Fitting a helical minibinder to a Streptomyces DUF5753 protein

A phenylalanine sits on a strand in the middle of this binding site, among leucines and other aromatic rings, with arginine-bearing helices to one side. The target is a DUF5753 domain-containing protein from Streptomyces, possibly just one domain of it, and the design is a 64-residue minibinder. All structures and binding effects described here are computed, and none has been measured in a laboratory.

Target sequence: MPEGVPARGNPGRHRLRRTFLHNYENRVIPGILQTTGYAGHVFSCHCPPLDDEEIEGRVQTRLARHALLRRRPAPIVSFVLEQSVLTRPIGGEHVLKEQFHHLLDVARLRHVDIQVMPPTRRTHAALNGPIFLLETPEHEQLAYVEGQDGGSFVSDQARRNHLFTRYSLLRAQAHTPEDSLKLIREIAEAL

Starting design: GKTIVEELKEGTKGLPPSERVFTASLFLNMLQDHMEAPGVSEKDLKDVEAAIAEAEEDEEELKR

Structure prediction before any mutation:
Amino acid sequence: MPEGVPARGNPGRHRLRRTFLHNYENRVIPGILQTTGYAGHVFSCHCPPLDDEEIEGRVQTRLARHALLRRRPAPIVSFVLEQSVLTRPIGGEHVLKEQFHHLLDVARLRHVDIQVMPPTRRTHAALNGPIFLLETPEHEQLAYVEGQDGGSFVSDQARRNHLFTRYSLLRAQAHTPEDSLKLIREIAEAL
Amino acid sequence: GKTIVEELKEGTKGLPPSERVFTASLFLNMLQDHMEAPGVSEKDLKDVEAAIAEAEEDEEELKR
């Protein structure tokens, strides 16, 4: 019998019961991957300005949710980061070095892939900014895209399918996970 | 069109409450950098946070 017809997924078969998350970023390191120092500097650019207590509160809320990557069953997570995200001087060299070491640590998780998109004149698949895609174990899909005029959910199924295809192209155009981690390590060592 | 809260509630329907909390929290975490971008209102941020809190309450009831 074909797999999946009578079964809803087996707890022992992680692929059949896991959430898939895909995130392309061209602005900042994804929030779920941010260290305290990096997140604090991202929040310090908020308009209107936040006071120190508000920044600390938001940093702690963001950090408390990082355990989601280690939840059982864990999500299968793919990130594609433009190389410019890594070179942008958010927080300065010390903050960035700590941030990059954290990326290397998180990438040791078997369910996490981090890929870097090499600098090119253009990226064919991602003209409008960051892309966020999620597929649940029940095959529901969430898609959110950011453009020049802000972000929005993509409710139309055909448009969501197009975005998942576009993300697959982004992954194919990026460095492999292994080469991406080598690049991240090299950038961190040069700081 | 649907609000962020409506999208999260609909996108997690059909999941056990614990998986609704997980899914909503994971997606919200990914969106937070963009909640402060042009086009994302403070109301949207508060509504998404409330949806996460509602989903988390459901999960805790099941852990008991």

That phenylalanine is the target's Phe132. The binder's second helix lies across it, touching it with Phe27, Met30, Leu31 and His34. Each mutant is built on the running best and compared with it, beginning with the starting design.

What happens when the binder's second helix takes Met30 to Leu?

Result: The mutant ranks about the same, and Met30 stays. Leucine still reaches the target's Leu21, Asn23 and Phe132 but lets go of Ile32 and Phe79, which suggests that methionine's extra reach adds little.

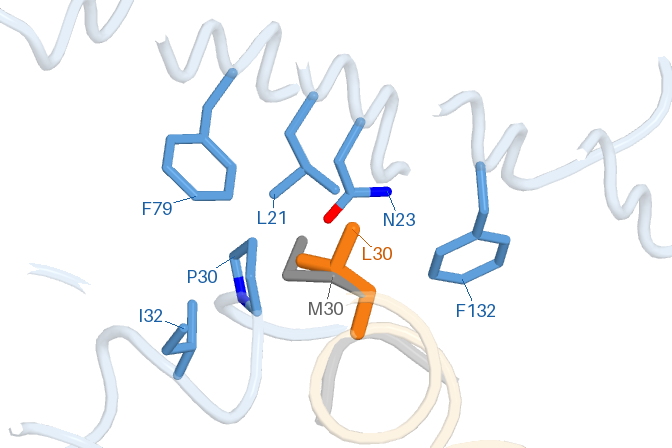
Met30 to Leu, with the old side chain gray, the new one orange, and target residues including Leu21, Asn23 and Phe132 blue. These views use one predicted model apiece and draw its polar contacts as dashes; the description keeps to bonds found in a majority of the models.

What about Asp33 to Leu, a turn farther along?

Result: Predicted binding is essentially unchanged, so Asp33 remains. Aspartate forms a salt bridge with the target's Arg62 and hydrogen bonds with its Gln34 and Gly31 backbone, but lies near the like charge of Glu25. Leucine simply rests against Gly31 and Arg62. Relief from repulsion may offset the lost bonds.

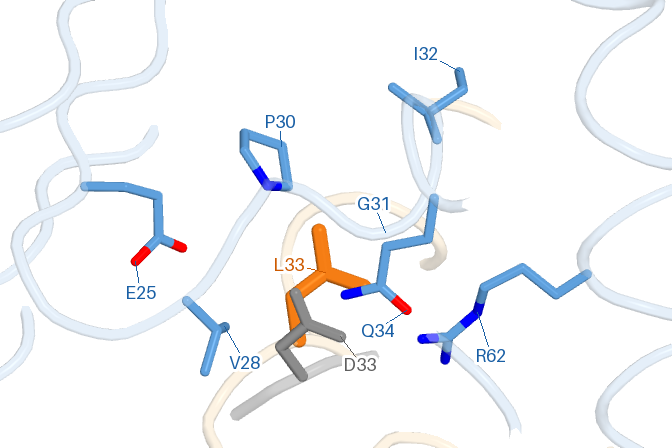
Asp33 to Leu, with the target's Glu25, Gly31, Gln34 and Arg62.

How does Ser25 to Val, also in the second helix, fare?

Result: It is predicted to bind better and becomes the running best. Serine only grazes the target's Leu68, whereas valine settles against it, plausibly because a branched hydrocarbon suits a leucine better than a hydroxyl does. The binder also shifts: its Gln32 gains a hydrogen bond to the target's Arg65, while its Phe27 leaves the target's Tyr144 and Phe153.

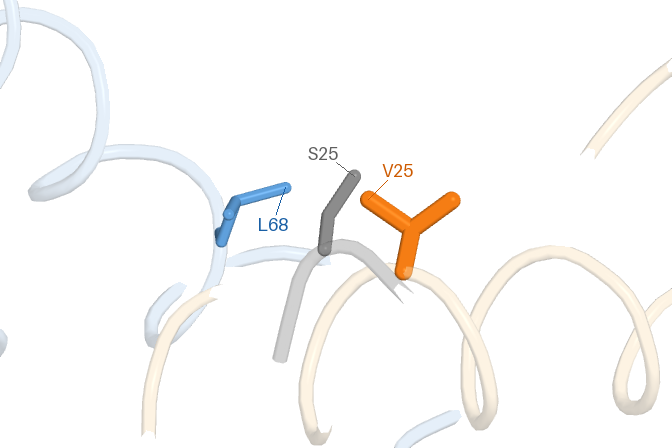
Ser25 to Val, beside the target's Leu68.

What does Gly11 to Ser do in the first helix?

Result: This mutant ranks far lower. Glycine lies just within reach of the target's Leu134, Thr136, Glu140 and Leu142, and serine presses on Leu142. There may be little room for a polar side chain here, though the contacts alone do not explain so large a drop.

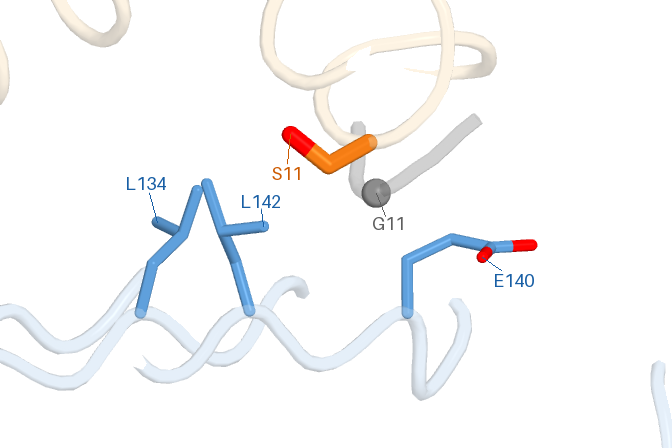
Gly11 to Ser, with the target's Leu134, Glu140 and Leu142.

What if Lys13 to Asn, in the loop after the first helix, comes with His34 to Thr in the second?

Result: The pair is expected to make a far weaker binder, and the mutant cannot be placed reliably on the target. Beforehand, Lys13 only skims the surface, while His34 hydrogen-bonds to the target's Glu25 and Glu146 and lies against Pro130 and Phe132. Threonine is probably too short to do the same, but neither replacement can be blamed alone.

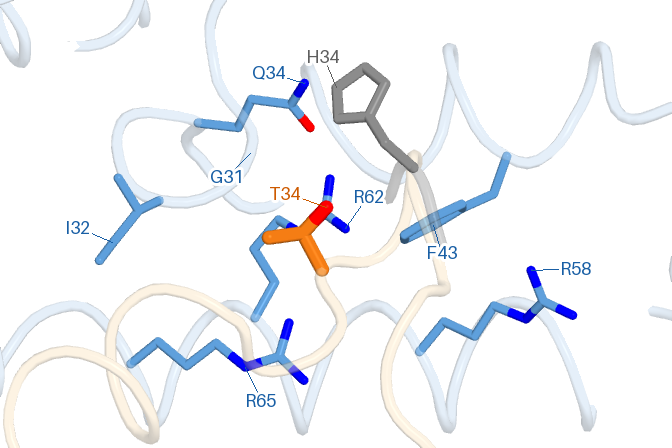
His34 to Thr, with the mutant laid onto the earlier pose and target residues including Gln34, Phe43 and Arg62.

How does the second helix take Phe27 to Trp together with Asn29 to Trp?

Result: The mutant is predicted to bind far worse. Trp27 keeps the phenylalanine's partners and adds the target's Ala143, Tyr144 and Phe153. Trp29 gives up a hydrogen bond to the target's Arg65 and spreads onto its Ile32 and His66. The binder moves, so the bulky rings may be levering it out of a better fit.

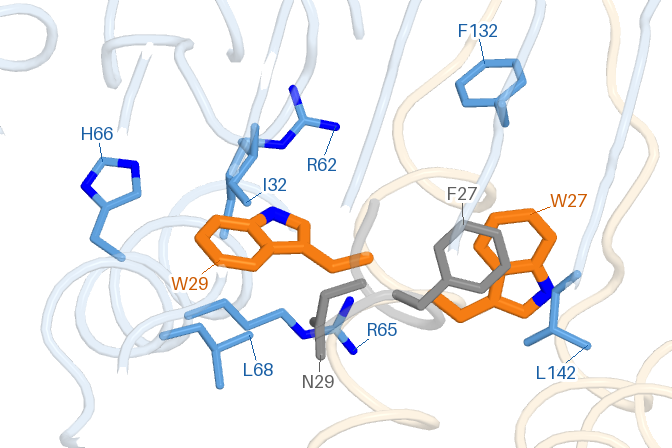
Phe27 to Trp and Asn29 to Trp, with target residues including Arg65, Leu68, Phe132 and Leu142.

What comes of Glu7 to Gln in the first helix?

Result: It ranks lower. Both side chains lean on the target's Phe153, so the contacts offer no clear reason, although the lost negative charge could matter.

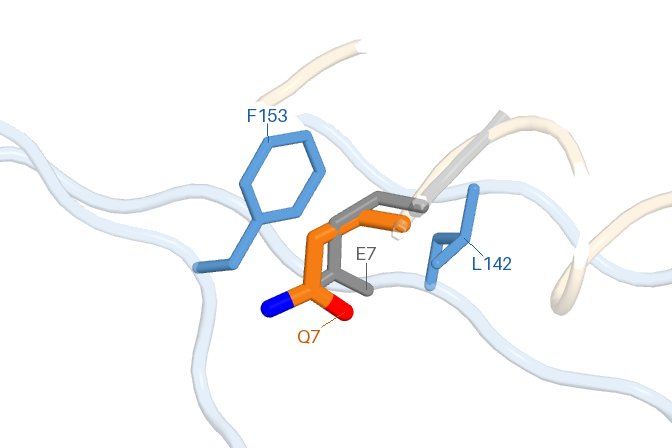
Glu7 to Gln, with the target's Leu142 and Phe153.

And Glu57 to Asp, in the third helix?

Result: A weaker binder is expected. Neither residue keeps in contact with the target. Aspartate generally favors helices less than glutamate does, so the cost may lie in the binder's own fold.

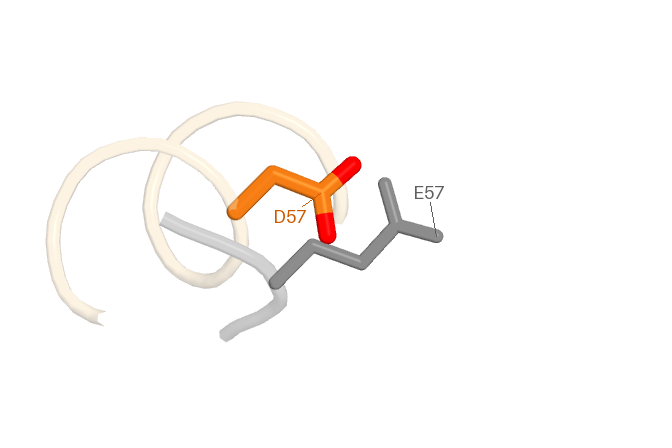
Glu57 to Asp, with no target residue close enough to draw.

Back in the second helix, what does Asp33 to Gln do?

Result: The mutant ranks far lower. Glutamine trades the salt bridge with the target's Arg62 for a hydrogen bond to Glu25, and the binder's Gln32 loses its hold on the target's Arg65. Lost charge is an incomplete explanation, since neutral leucine is tolerated here in the starting design. The changes nearby, or the shifted pose that comes with Val25, may account for the difference.

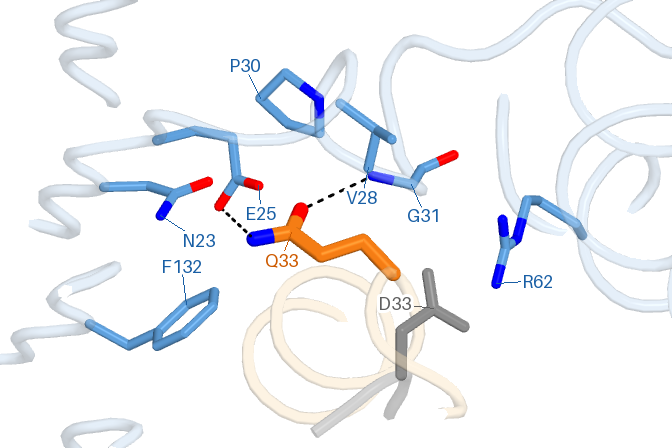
Asp33 to Gln, with target residues including Glu25 and Arg62.

How does the loop respond to Lys13 to His?

Result: This design is predicted to bind far worse. Lysine brushes the target's Glu138 and Glu140, and histidine only Glu140. A mostly neutral histidine may forfeit attraction to that acidic patch, though such faint contacts leave the cause uncertain. The binder's Gln32 again parts from the target's Arg65.

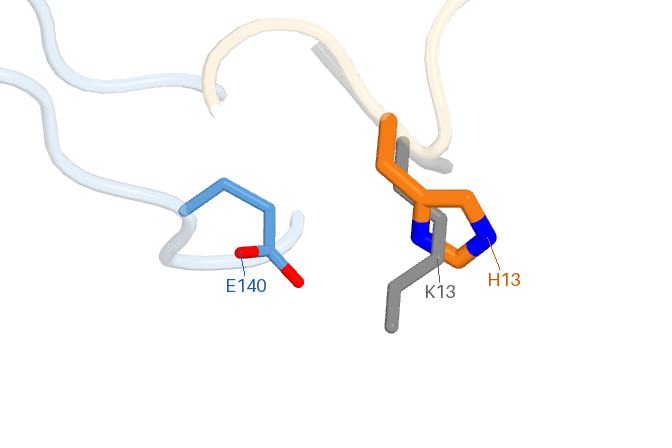
Lys13 to His, near the target's Glu140.

What happens with Met30 to Glu, in the second helix?

Result: It ranks far higher and becomes the running best, with Val25 retained. Methionine lies against the target's Leu21, Ile32 and Val77, while glutamate leaves them and sits near the like-charged Glu25, which does not explain a gain. The binder shifts, however. Its Leu15 now meets the target's Thr19 and Leu134, and its Glu19 hydrogen-bonds to that threonine, although some other packing is lost. The benefit may come from this new seating.

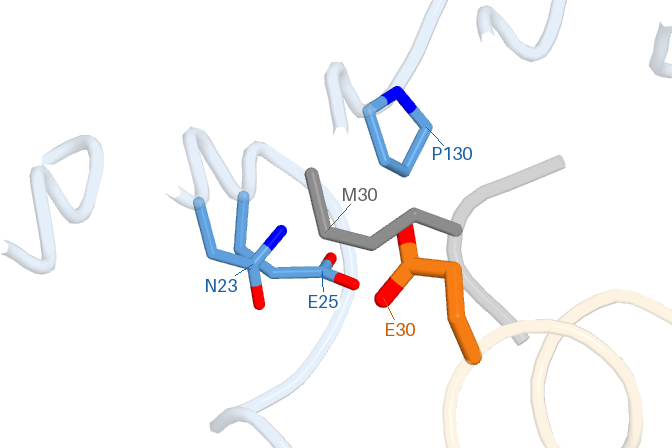
Met30 to Glu, with the old binder laid onto the new pose beside the target's Asn23, Glu25 and Pro130.

What about Val5 to Ala in the first helix, paired with Pro38 to Phe at the end of the second?

Result: The mutant is expected to be a stronger binder, and both replacements join the running best. Position 5 has no lasting target contact in either form. Where proline touches the target's Asp149, phenylalanine nestles among its Pro130, Tyr144, Glu146 and Gly151, with a hydrogen bond between the Phe38 and Gly151 backbones. That looks a natural home for a ring, but neither replacement is tested alone.

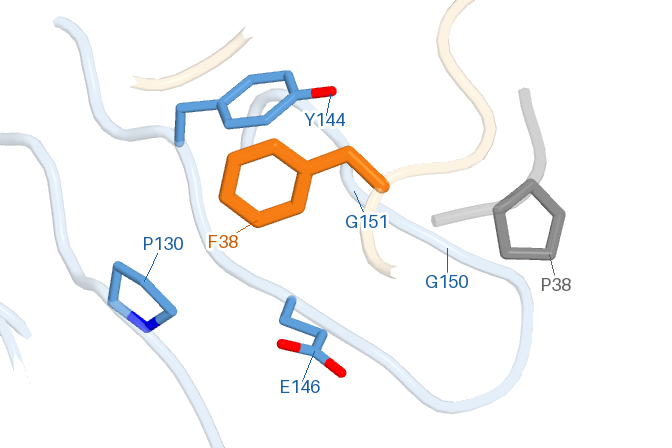
Pro38 to Phe, with the old binder laid onto the new pose and target residues including Pro130, Tyr144 and Gly151.

What follows from Leu31 to Met in the second helix?

Result: The ranking holds roughly level, and Leu31 stays. Leucine touches the target's Tyr144, while methionine finds no consistent partner, so that contact seems dispensable.

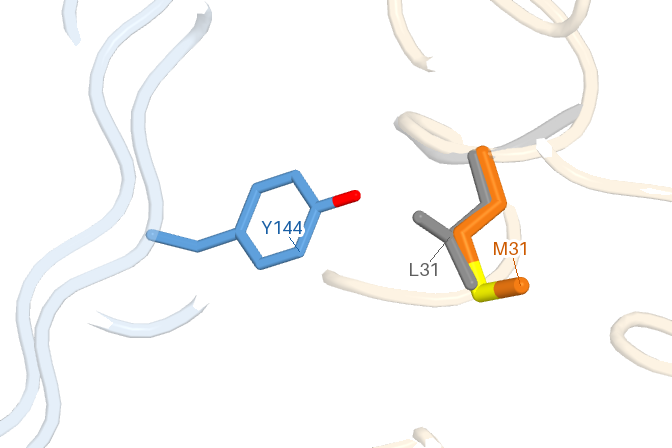
Leu31 to Met, beside the target's Tyr144.

How do Ser18 to Glu and Gln32 to Phe, both in the second helix, fare together?

Result: The pair is predicted to bind far worse. Ser18 hydrogen-bonds to the backbone of the target's Pro73, whereas glutamate scarcely reaches Arg71. Phe32 keeps glutamine's contact with the target's Phe43 and adds Arg58, but loses the hydrogen bond to Arg62. Either lost bond could contribute, as could the binder's Leu15 and Pro16 losing some of their packing.

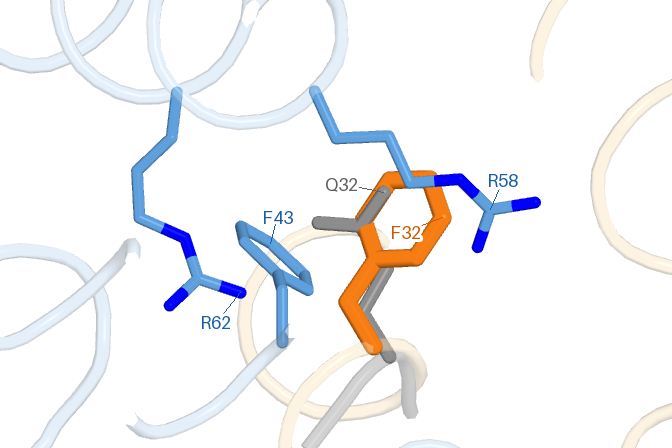
Gln32 to Phe, with the target's Phe43, Arg58 and Arg62.

What if Leu15 to Phe in the loop accompanies Glu42 to Tyr in the third helix?

Result: This mutant ranks lower. Phe15 meets the same target residues as leucine, namely Thr19, Leu134 and Thr136. Tyr42 makes only glancing contact where glutamate forms a salt bridge with the target's Arg58. That loss is a plausible cause, though the replacements cannot be separated.

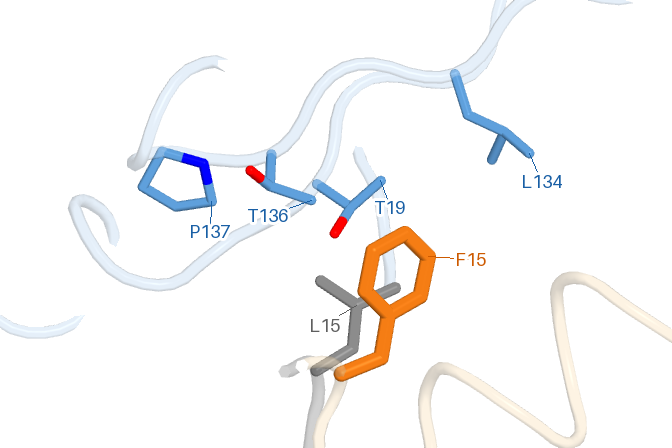
Leu15 to Phe, with the target's Thr19, Leu134, Thr136 and Pro137.

The best design overall carries Val5 to Ala, Ser25 to Val, Met30 to Glu and Pro38 to Phe. It ranks far higher than the start, and its interface is predicted with confidence.

Final design: GKTIAEELKEGTKGLPPSERVFTAVLFLNELQDHMEAFGVSEKDLKDVEAAIAEAEEDEEELKR

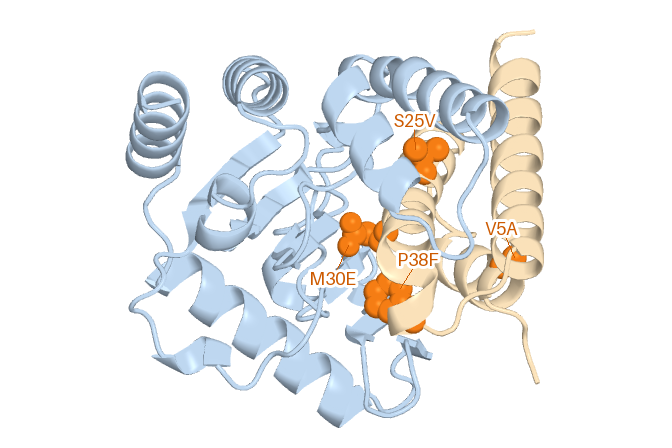
The final complex, with the target pale blue, the binder pale orange and the side chains that differ from the start as orange spheres.

For this target, the predictions favor a helix with a hydrophobic face. The binder's Phe22, Leu26 and Phe27 cover the patch around the target's Leu21, Ile32 and Phe132, and a small nonpolar residue at binder position 25 meets Leu68. The favored design also has a ring at position 38 beside the target's Tyr144, and glutamate at position 30, apparently for the pose that comes with it.

Around that face, the predictions favor polar and acidic partners: the binder's Ser18 for the target's Pro73 backbone, His34 for Glu25, Gln32 and Asp33 for Arg62, and Glu42 for Arg58. They also favor keeping the binder's Glu7, Gly11, Lys13 and Glu57, however little these touch the target. They weigh against paired tryptophans at positions 27 and 29, glutamine at 33, and combinations that trade the rim's hydrogen bonds or salt bridges for aromatic bulk.